# Nanobody substitutions at the interface with a very short patch repair endonuclease

The target is the very short patch repair endonuclease from Candidatus Peregrinibacteria.

Target sequence: MADIFSKRRRSEIMSNIKGKLTGLEQIGWEILKEAGFTFRKHPKGIFGKPDAANKSKKIAVFFDSEFWHGYKWKIRKGNIKSNQVFWVAKIERNIARDKAVNVRLRSEGWTVIRLWEHQLAARKKIKTIKALKGKWKQIL

Starting nanobody, numbered sequentially along the chain: QLQLVESGGGLVQAGGSMRLSCAASGSVTLSLVGWHRQAPGKQRELVAAIYKGSTSNQDSVKGRFTISRDNTKNTVYLQMNSLKVEDTAVYYCARSGGPQTWRAYWGQGTQVTVSS

Predicted starting complex, target first:
């Protein structure tokens, strides 16, 4: 019942927003571009499937969801309120996989950059760009 | 900011199928999107999640529910098969909102009722 009479409102909200907002992916690309990185989006043939990379400079960039990749995991593990056994195990496997990807890429000469979801937020954007400019200069 | 709107619920007989839709206002490729449910008297629980090309379902729905994403429509789906009476709940779509899980926007939800 509630679902039915709210249908028009949902449609209106979605229509209004599609013209104004982009997802975190677009924000991530803008941050890398503003920091001066040259890169390809979703490049093929790189272990770990980075979100962006520069093959000639061997730079791999990952945009990490804080839940999926366990940001501050030691502190936040207890915040999972339901099905904790299942979701804790899933996130711990993701953390282990991320470490293995980092180790392998670095052993093959890659610089690996991981940007957390909160680092892509507007209030952190300037700080994140400044840090990335420093890393880019170190690589050039 | 990204907004999510759920639809597709209703009444279905046990053993039946139903697909829920979660329409997003922008790209959800880098967003962790989850389907949650809340049965009467129970806490809201994360049932399935999708992040980039990876999906995961909690054990109680493994093999019966499939979460998927259509990036051209900015829509996340939950295909529910072999429905059981215990799947009766209000289903919510949500996005992870930063350092704290599931502080993303929640819609009104969509009711799924499975009759025996």
């Amino acid at each position: 019942m509630a679902d039915i009479f709210s249908k028009r409102r949902r449609s209106e909200i979605m229509s209004n927003i599609k013209g104004k907002l982009t997802g975190l992916e677009q924000i991530g690309w803008e941050i890398l571009k503003e920091a001066g990185f040259t890169f390809r989006k979703h490049p093929k043939g790189i272990f770990g499937k980075p979100d962006a990379a520069n093959k000639s400079k061997k730079i791999a960039v990952f945009f990490d969801s804080e839940f999926w990749h366990g940001y501050k995991w030691k502190i936040r593990k207890g915040n999972i309120k339901s099905n904790q056994v299942f979701w804790v195990a899933k996130i711990e496997r993701n953390i282990a996989r991320d470490k293995a990807v980092n180790v392998r890429l670095r052993s093959e000469g890659w610089t690996v950059i991981r940007l957390w979801e909160h680092q892509l937020a507007a209030r952190k954007k300037i700080k994140t760009i400044k840090a990335l400019k420093g890393k880019w200069k170190q690589i050039l | 900011q990204l907004q999510l709107v759920e639809s597709g619920g209703g009444l279905v007989q046990a053993g039946g199928s139903m697909r829920l839709s979660c329409a997003a206002s922008g790209s959800v490729t880098l967003s962790l999107v989850g389907w949650h449910r809340q049965a009467p008297g129970k806490q809201r629980e994360l049932v399935a999640a999708i992040y980039k090309g990876s999906t995961s379902n909690q054990d109680s729905v493994k093999g019966r529910f499939t979460i998927s994403r259509d990036n051209t429509k900015n829509t996340v789906y939950l295909q529910m098969n072999s429905l059981k009476v215990e799947d009766t709940a209000v289903y919510y779509c949500a996005r992870s909102g930063g350092p704290q899980t599931w502080r993303a926007y929640w819609g009104q939800g969509t009711q799924v009722t499975v009759s025996s």

All structures and binding effects described here come from computation rather than measurement.

## Around target Trp68 and Trp87

The first trial makes the substitution Ser54Phe in the binder's CDR2, and the variant is predicted to bind far less avidly than the starting design. Serine rests against target Trp68, whereas with phenylalanine no reliable binding arrangement emerges. A bulky nonpolar ring may fit poorly there. The starting design remains the incumbent, the best design so far.

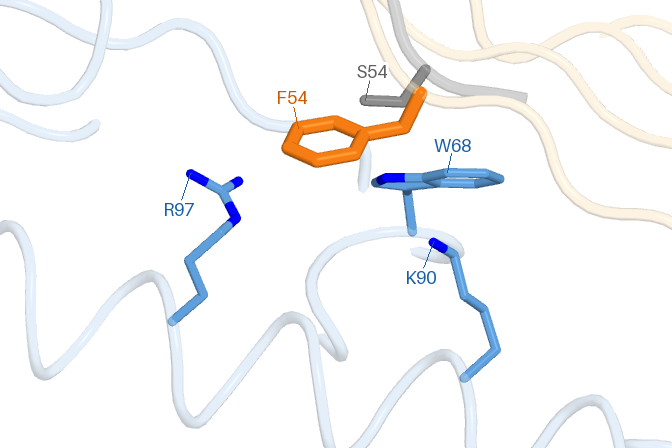
Ser54Phe is laid onto the earlier pose near target Trp68, Lys90 and Arg97, with the old side chain gray, the new one orange and target residues blue. Dashes in these pictures mark polar contacts in a single prediction; the text counts only contacts that most of the models share.

With Leu32Val in CDR1, the predicted interaction with the target benefits. Valine keeps leucine's packing against target Phe67 and Trp68. Elsewhere, binder Ser96 gains contact with target Phe67 and binder Gln100 with target Ile80, while binder Thr29 stops packing against target Glu25. The shorter side chain may let CDR3 settle closer. This variant becomes the incumbent.

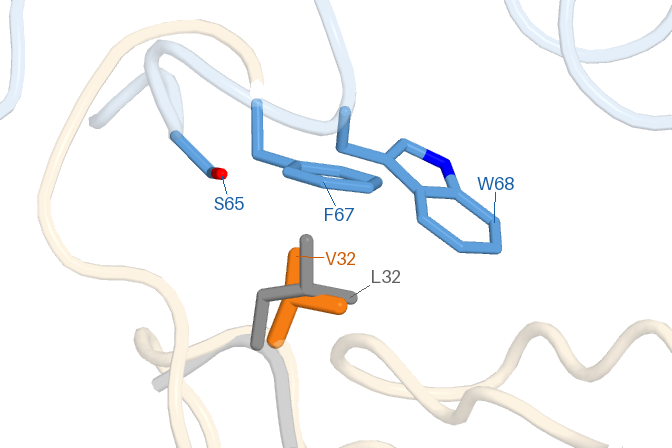
Leu32Val is shown with target Ser65, Phe67 and Trp68.

For Ser56Asn in CDR2, the modelled interface binds much worse. Serine lies against target Trp87 and Lys90, but the asparagine variant cannot be placed with confidence. Both residues are polar, which suggests that the larger amide lacks room.

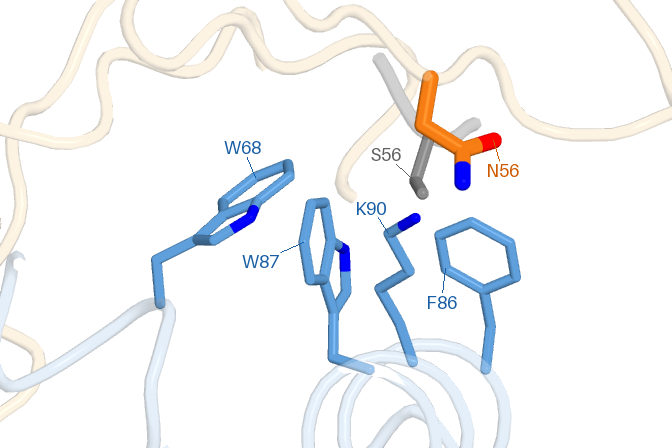
Ser56Asn is shown with target Trp68, Phe86, Trp87 and Lys90.

At the same position, the Ser56Leu variant is expected to bind far less avidly than the incumbent. A hydrophobic side chain might seem a good partner for target Trp87, yet no dependable complex results. Since polar and nonpolar replacements both fail, serine's small size probably matters, and Ser56 stays.

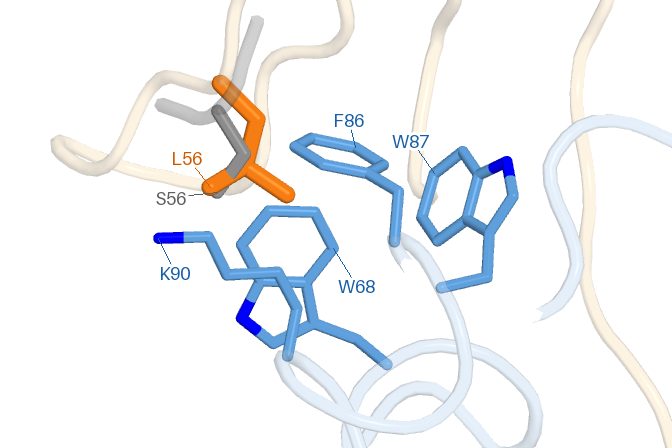
Ser56Leu is shown with target Trp68, Phe86, Trp87 and Lys90.

## Target Phe63 and the wider aromatic surface

When CDR1 carries Leu30Asp, the predicted interaction suffers severely. Leucine nestles against target Leu24, Glu25 and Phe63, while the aspartate variant has no well-defined position on the target. The likely costs are lost hydrophobic packing and a negative charge brought close to that of Glu25.

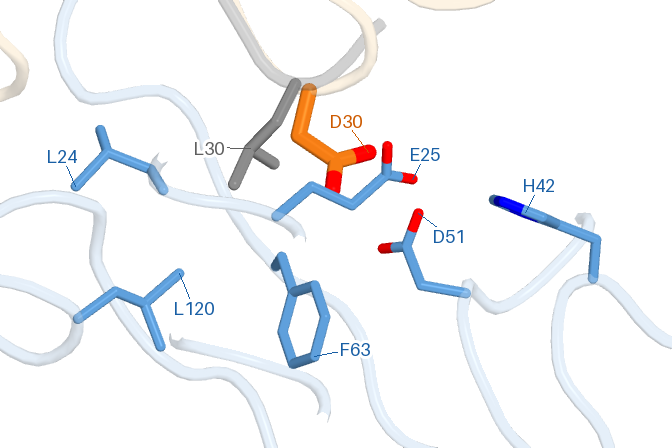
Leu30Asp is laid onto the earlier pose near target Leu24, Glu25 and Phe63.

For Tyr51Leu in CDR2, computed binding is much worse. Tyrosine forms hydrogen bonds to target His69 and the backbone of target Phe63 and Ser65, and it packs against Ser65, Trp68 and His69. The variant yields no trustworthy structure of the complex, presumably because leucine offers neither a hydroxyl nor a broad, flat ring.

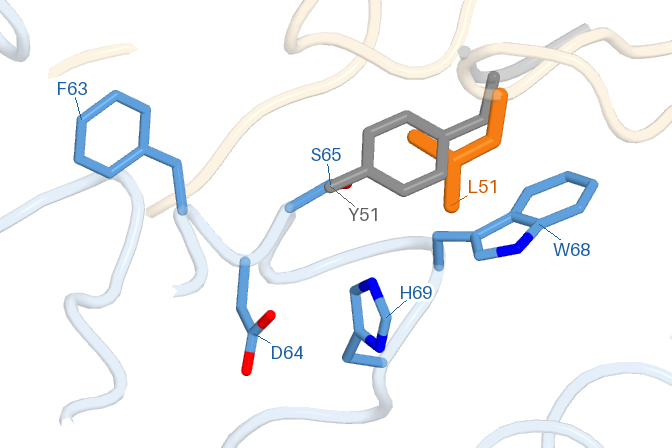
Tyr51Leu is laid onto the earlier pose near target Phe63, Ser65, Trp68 and His69.

The Gln58Asp variant, also in CDR2, is predicted to bind far less avidly than the incumbent. Glutamine makes a hydrogen bond to target Asn83 and leans on target Phe86 and Trp87. With aspartate, the binder's placement becomes uncertain. The shorter side chain may miss Asn83, and its charge is probably a poor match for the aromatic rings.

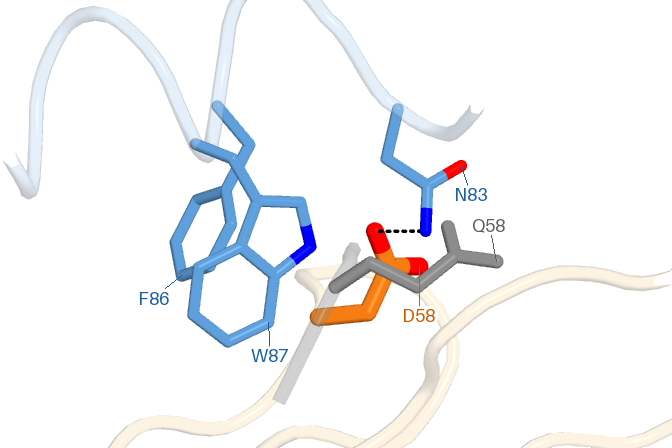
Gln58Asp is shown with target Asn83, Phe86 and Trp87.

With Val32Ile in CDR1, the modelled interaction suffers badly. Valine sits against target Phe67 and Trp68, and adding a single carbon leaves no convincing bound arrangement. Size alone cannot explain this, because the original leucine is as large as isoleucine and is accommodated. Isoleucine's particular shape may be responsible, though the contacts do not settle the matter.

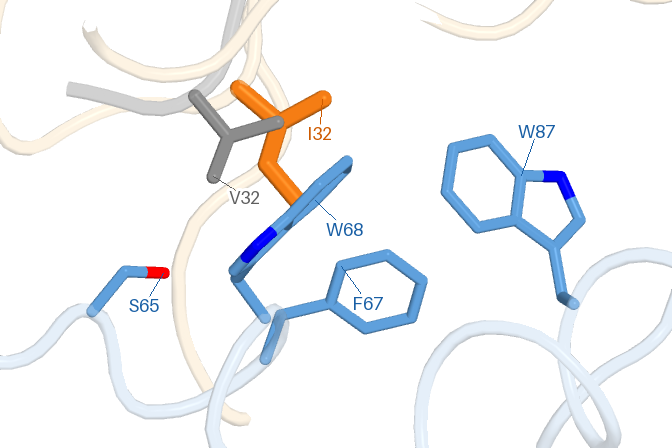
Val32Ile is shown with target Ser65, Phe67, Trp68 and Trp87.

## The CDR3 side of the interface

For Ala104Phe in CDR3, the interface is predicted to bind much better. Alanine makes no consistent contact, whereas phenylalanine reaches target Phe67 and Trp87. The binder shifts, and its Thr29, Val32 and Leu46 gain packing against target Glu25, Trp87 and Phe86, respectively. Hydrogen bonds are lost from binder Thr29 to target Glu25, from binder Glu45 to target Asn83, and from the binder's Leu46 backbone to target Trp87. Burying more aromatic surface appears to outweigh those losses. The incumbent now carries both Leu32Val and Ala104Phe.

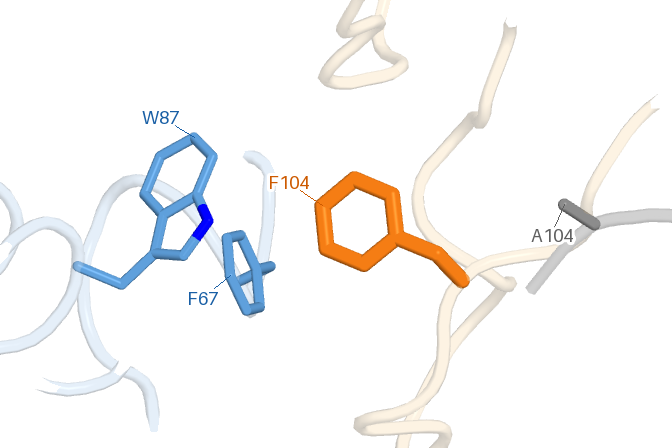
Ala104Phe is shown with target Phe67 and Trp87, with the old binder laid onto the new pose.

The Pro99Asn variant, in the same loop, is expected to bind far less avidly than this incumbent. Proline fits against target Glu117 and His118, but asparagine gives no settled complex. Because proline's ring restricts the backbone, replacing it may loosen CDR3 as well as remove a compact packing surface.

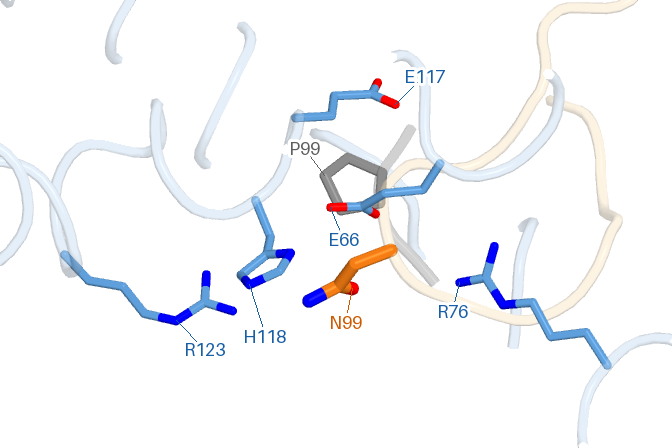
Pro99Asn is shown with target Glu66, Arg76, Glu117, His118 and Arg123.

With Pro99Arg, the computed interaction suffers heavily. Arginine could in principle pair with target Glu117, which proline touches, but the variant cannot be positioned reliably. A complementary charge seems no substitute for proline's shape and rigidity.

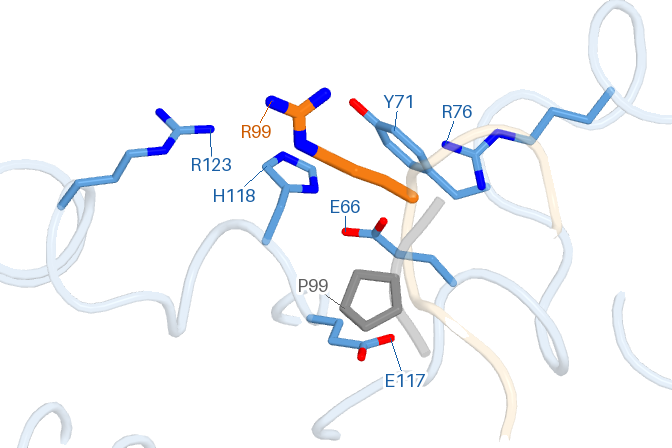
Pro99Arg is shown with target Glu66, Tyr71, Arg76, Glu117, His118 and Arg123.

For Pro99Thr, the modelled interface binds much worse. The binder moves, and position 99 trades its packing against target Glu117 and His118 for a backbone hydrogen bond to target Asn79. Binder Leu2 meets target Leu21, and binder Leu46 gains backbone hydrogen bonds to target Ser82 and Trp87. However, binder Val32 leaves target Trp87, and binder Leu46 and Ser56 leave target Phe86. Added hydrogen bonds apparently do not repay the lost packing, and Pro99 is retained.

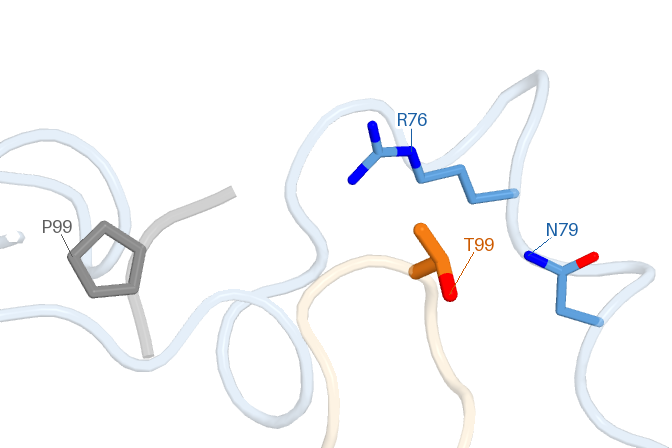
Pro99Thr is shown with target Arg76 and Asn79, with the old binder laid onto the new pose.

## CDR1 and CDR2 against the target's helices

The Val32Tyr variant in CDR1 is predicted to bind far less avidly than the incumbent. Valine now touches target Phe67, Trp68 and Trp87, of which tyrosine keeps only Phe67. The binder slides, so that its Val28 forms backbone hydrogen bonds with target Lys20 and Thr22. Binder Leu30 exchanges target Leu24 and Glu25 for Leu21, and binder Thr29 also loses Glu25. The large ring probably pushes CDR1 out of a site that suits valine's shape.

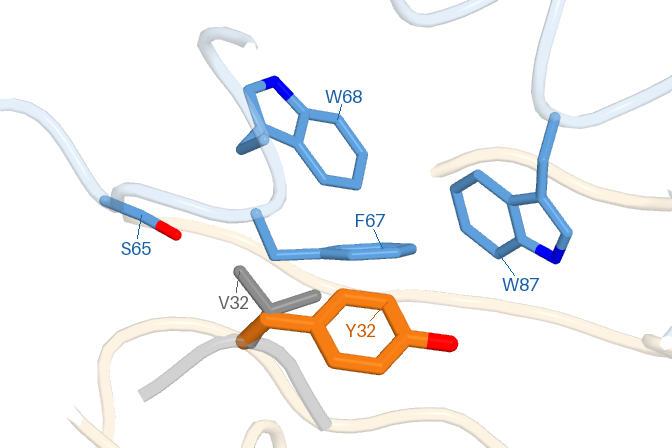
Val32Tyr is shown with target Ser65, Phe67, Trp68 and Trp87, with the old binder laid onto the new pose.

When CDR2 carries Ser54Glu, the predicted interaction benefits. Glutamate preserves serine's contact with target Trp68 and adds salt bridges to target Lys90 and Arg97. This position can therefore accept a larger residue, and phenylalanine plausibly fails because its rigid, uncharged ring cannot pair with those basic neighbors. Ser54Glu joins the incumbent.

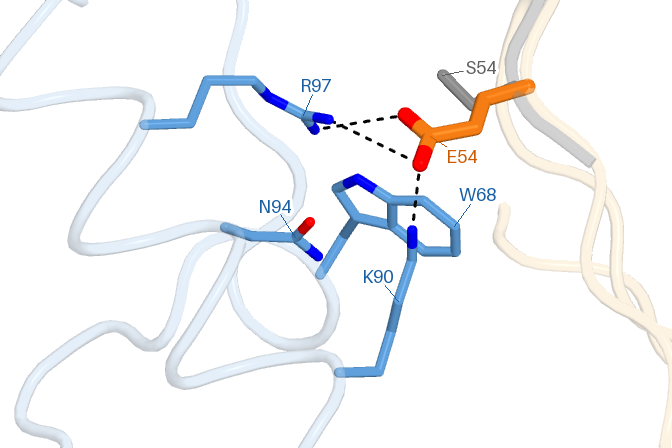
Ser54Glu is shown with target Trp68, Lys90, Asn94 and Arg97.

For Leu30Trp in CDR1, computed binding is much worse. Tryptophan keeps leucine's contacts with target Leu24, Glu25 and Phe63 and also reaches Leu120, but binder Tyr51 loses its hydrogen bond to the backbone of target Phe63. The indole may crowd that region, although the contacts only partly explain so large a decline. Leu30 stays.

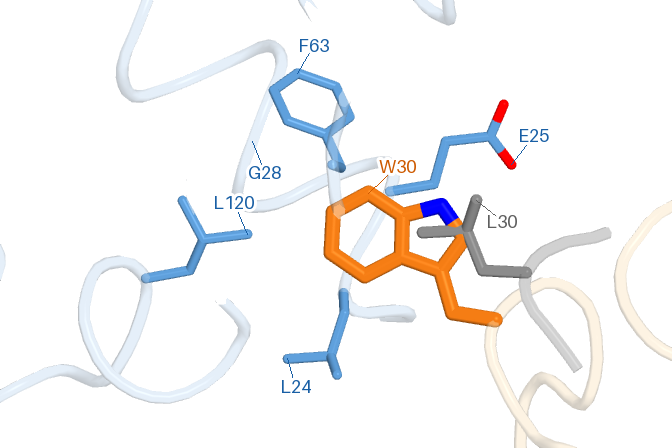
Leu30Trp is shown with target Leu24, Glu25, Gly28, Phe63 and Leu120.

## The whole interface

The best design of the series combines Leu32Val, Ser54Glu and Ala104Phe, and it is predicted to bind far better than the starting nanobody.

Final sequence: QLQLVESGGGLVQAGGSMRLSCAASGSVTLSVVGWHRQAPGKQRELVAAIYKGETSNQDSVKGRFTISRDNTKNTVYLQMNSLKVEDTAVYYCARSGGPQTWRFYWGQGTQVTVSS

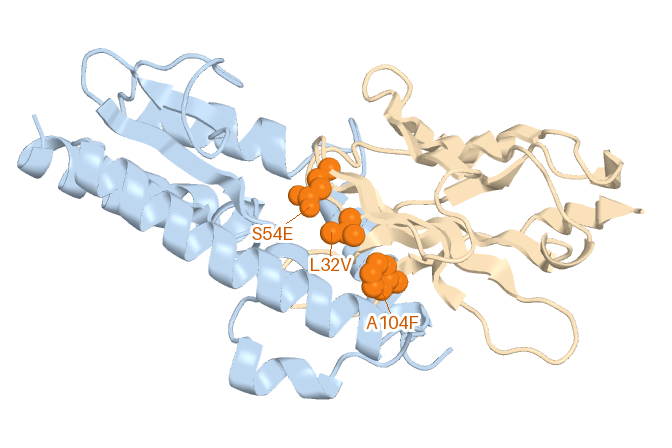
The final complex shows the target in pale blue and the binder in pale orange, with the side chains that differ from the start as orange spheres.

The predictions favor a binder that covers target Phe67, Trp68 and Trp87 with closely fitting side chains: a compact valine at binder position 32, an aromatic ring at 104, and a tyrosine at 51 that both packs and forms hydrogen bonds. They also favor an acidic residue at 54, within reach of target Lys90 and Arg97. Among the residues tried, the binder does best with a medium-sized hydrophobic leucine at 30, a small serine at 56, a neutral glutamine at 58 and a rigid proline at 99.

The same predictions argue against aspartate at 30 or 58, large rings at 30, 32 or 54, larger side chains at 56, and replacing Tyr51 or Pro99. Even a conservative change such as Val32Ile can be costly on this surface.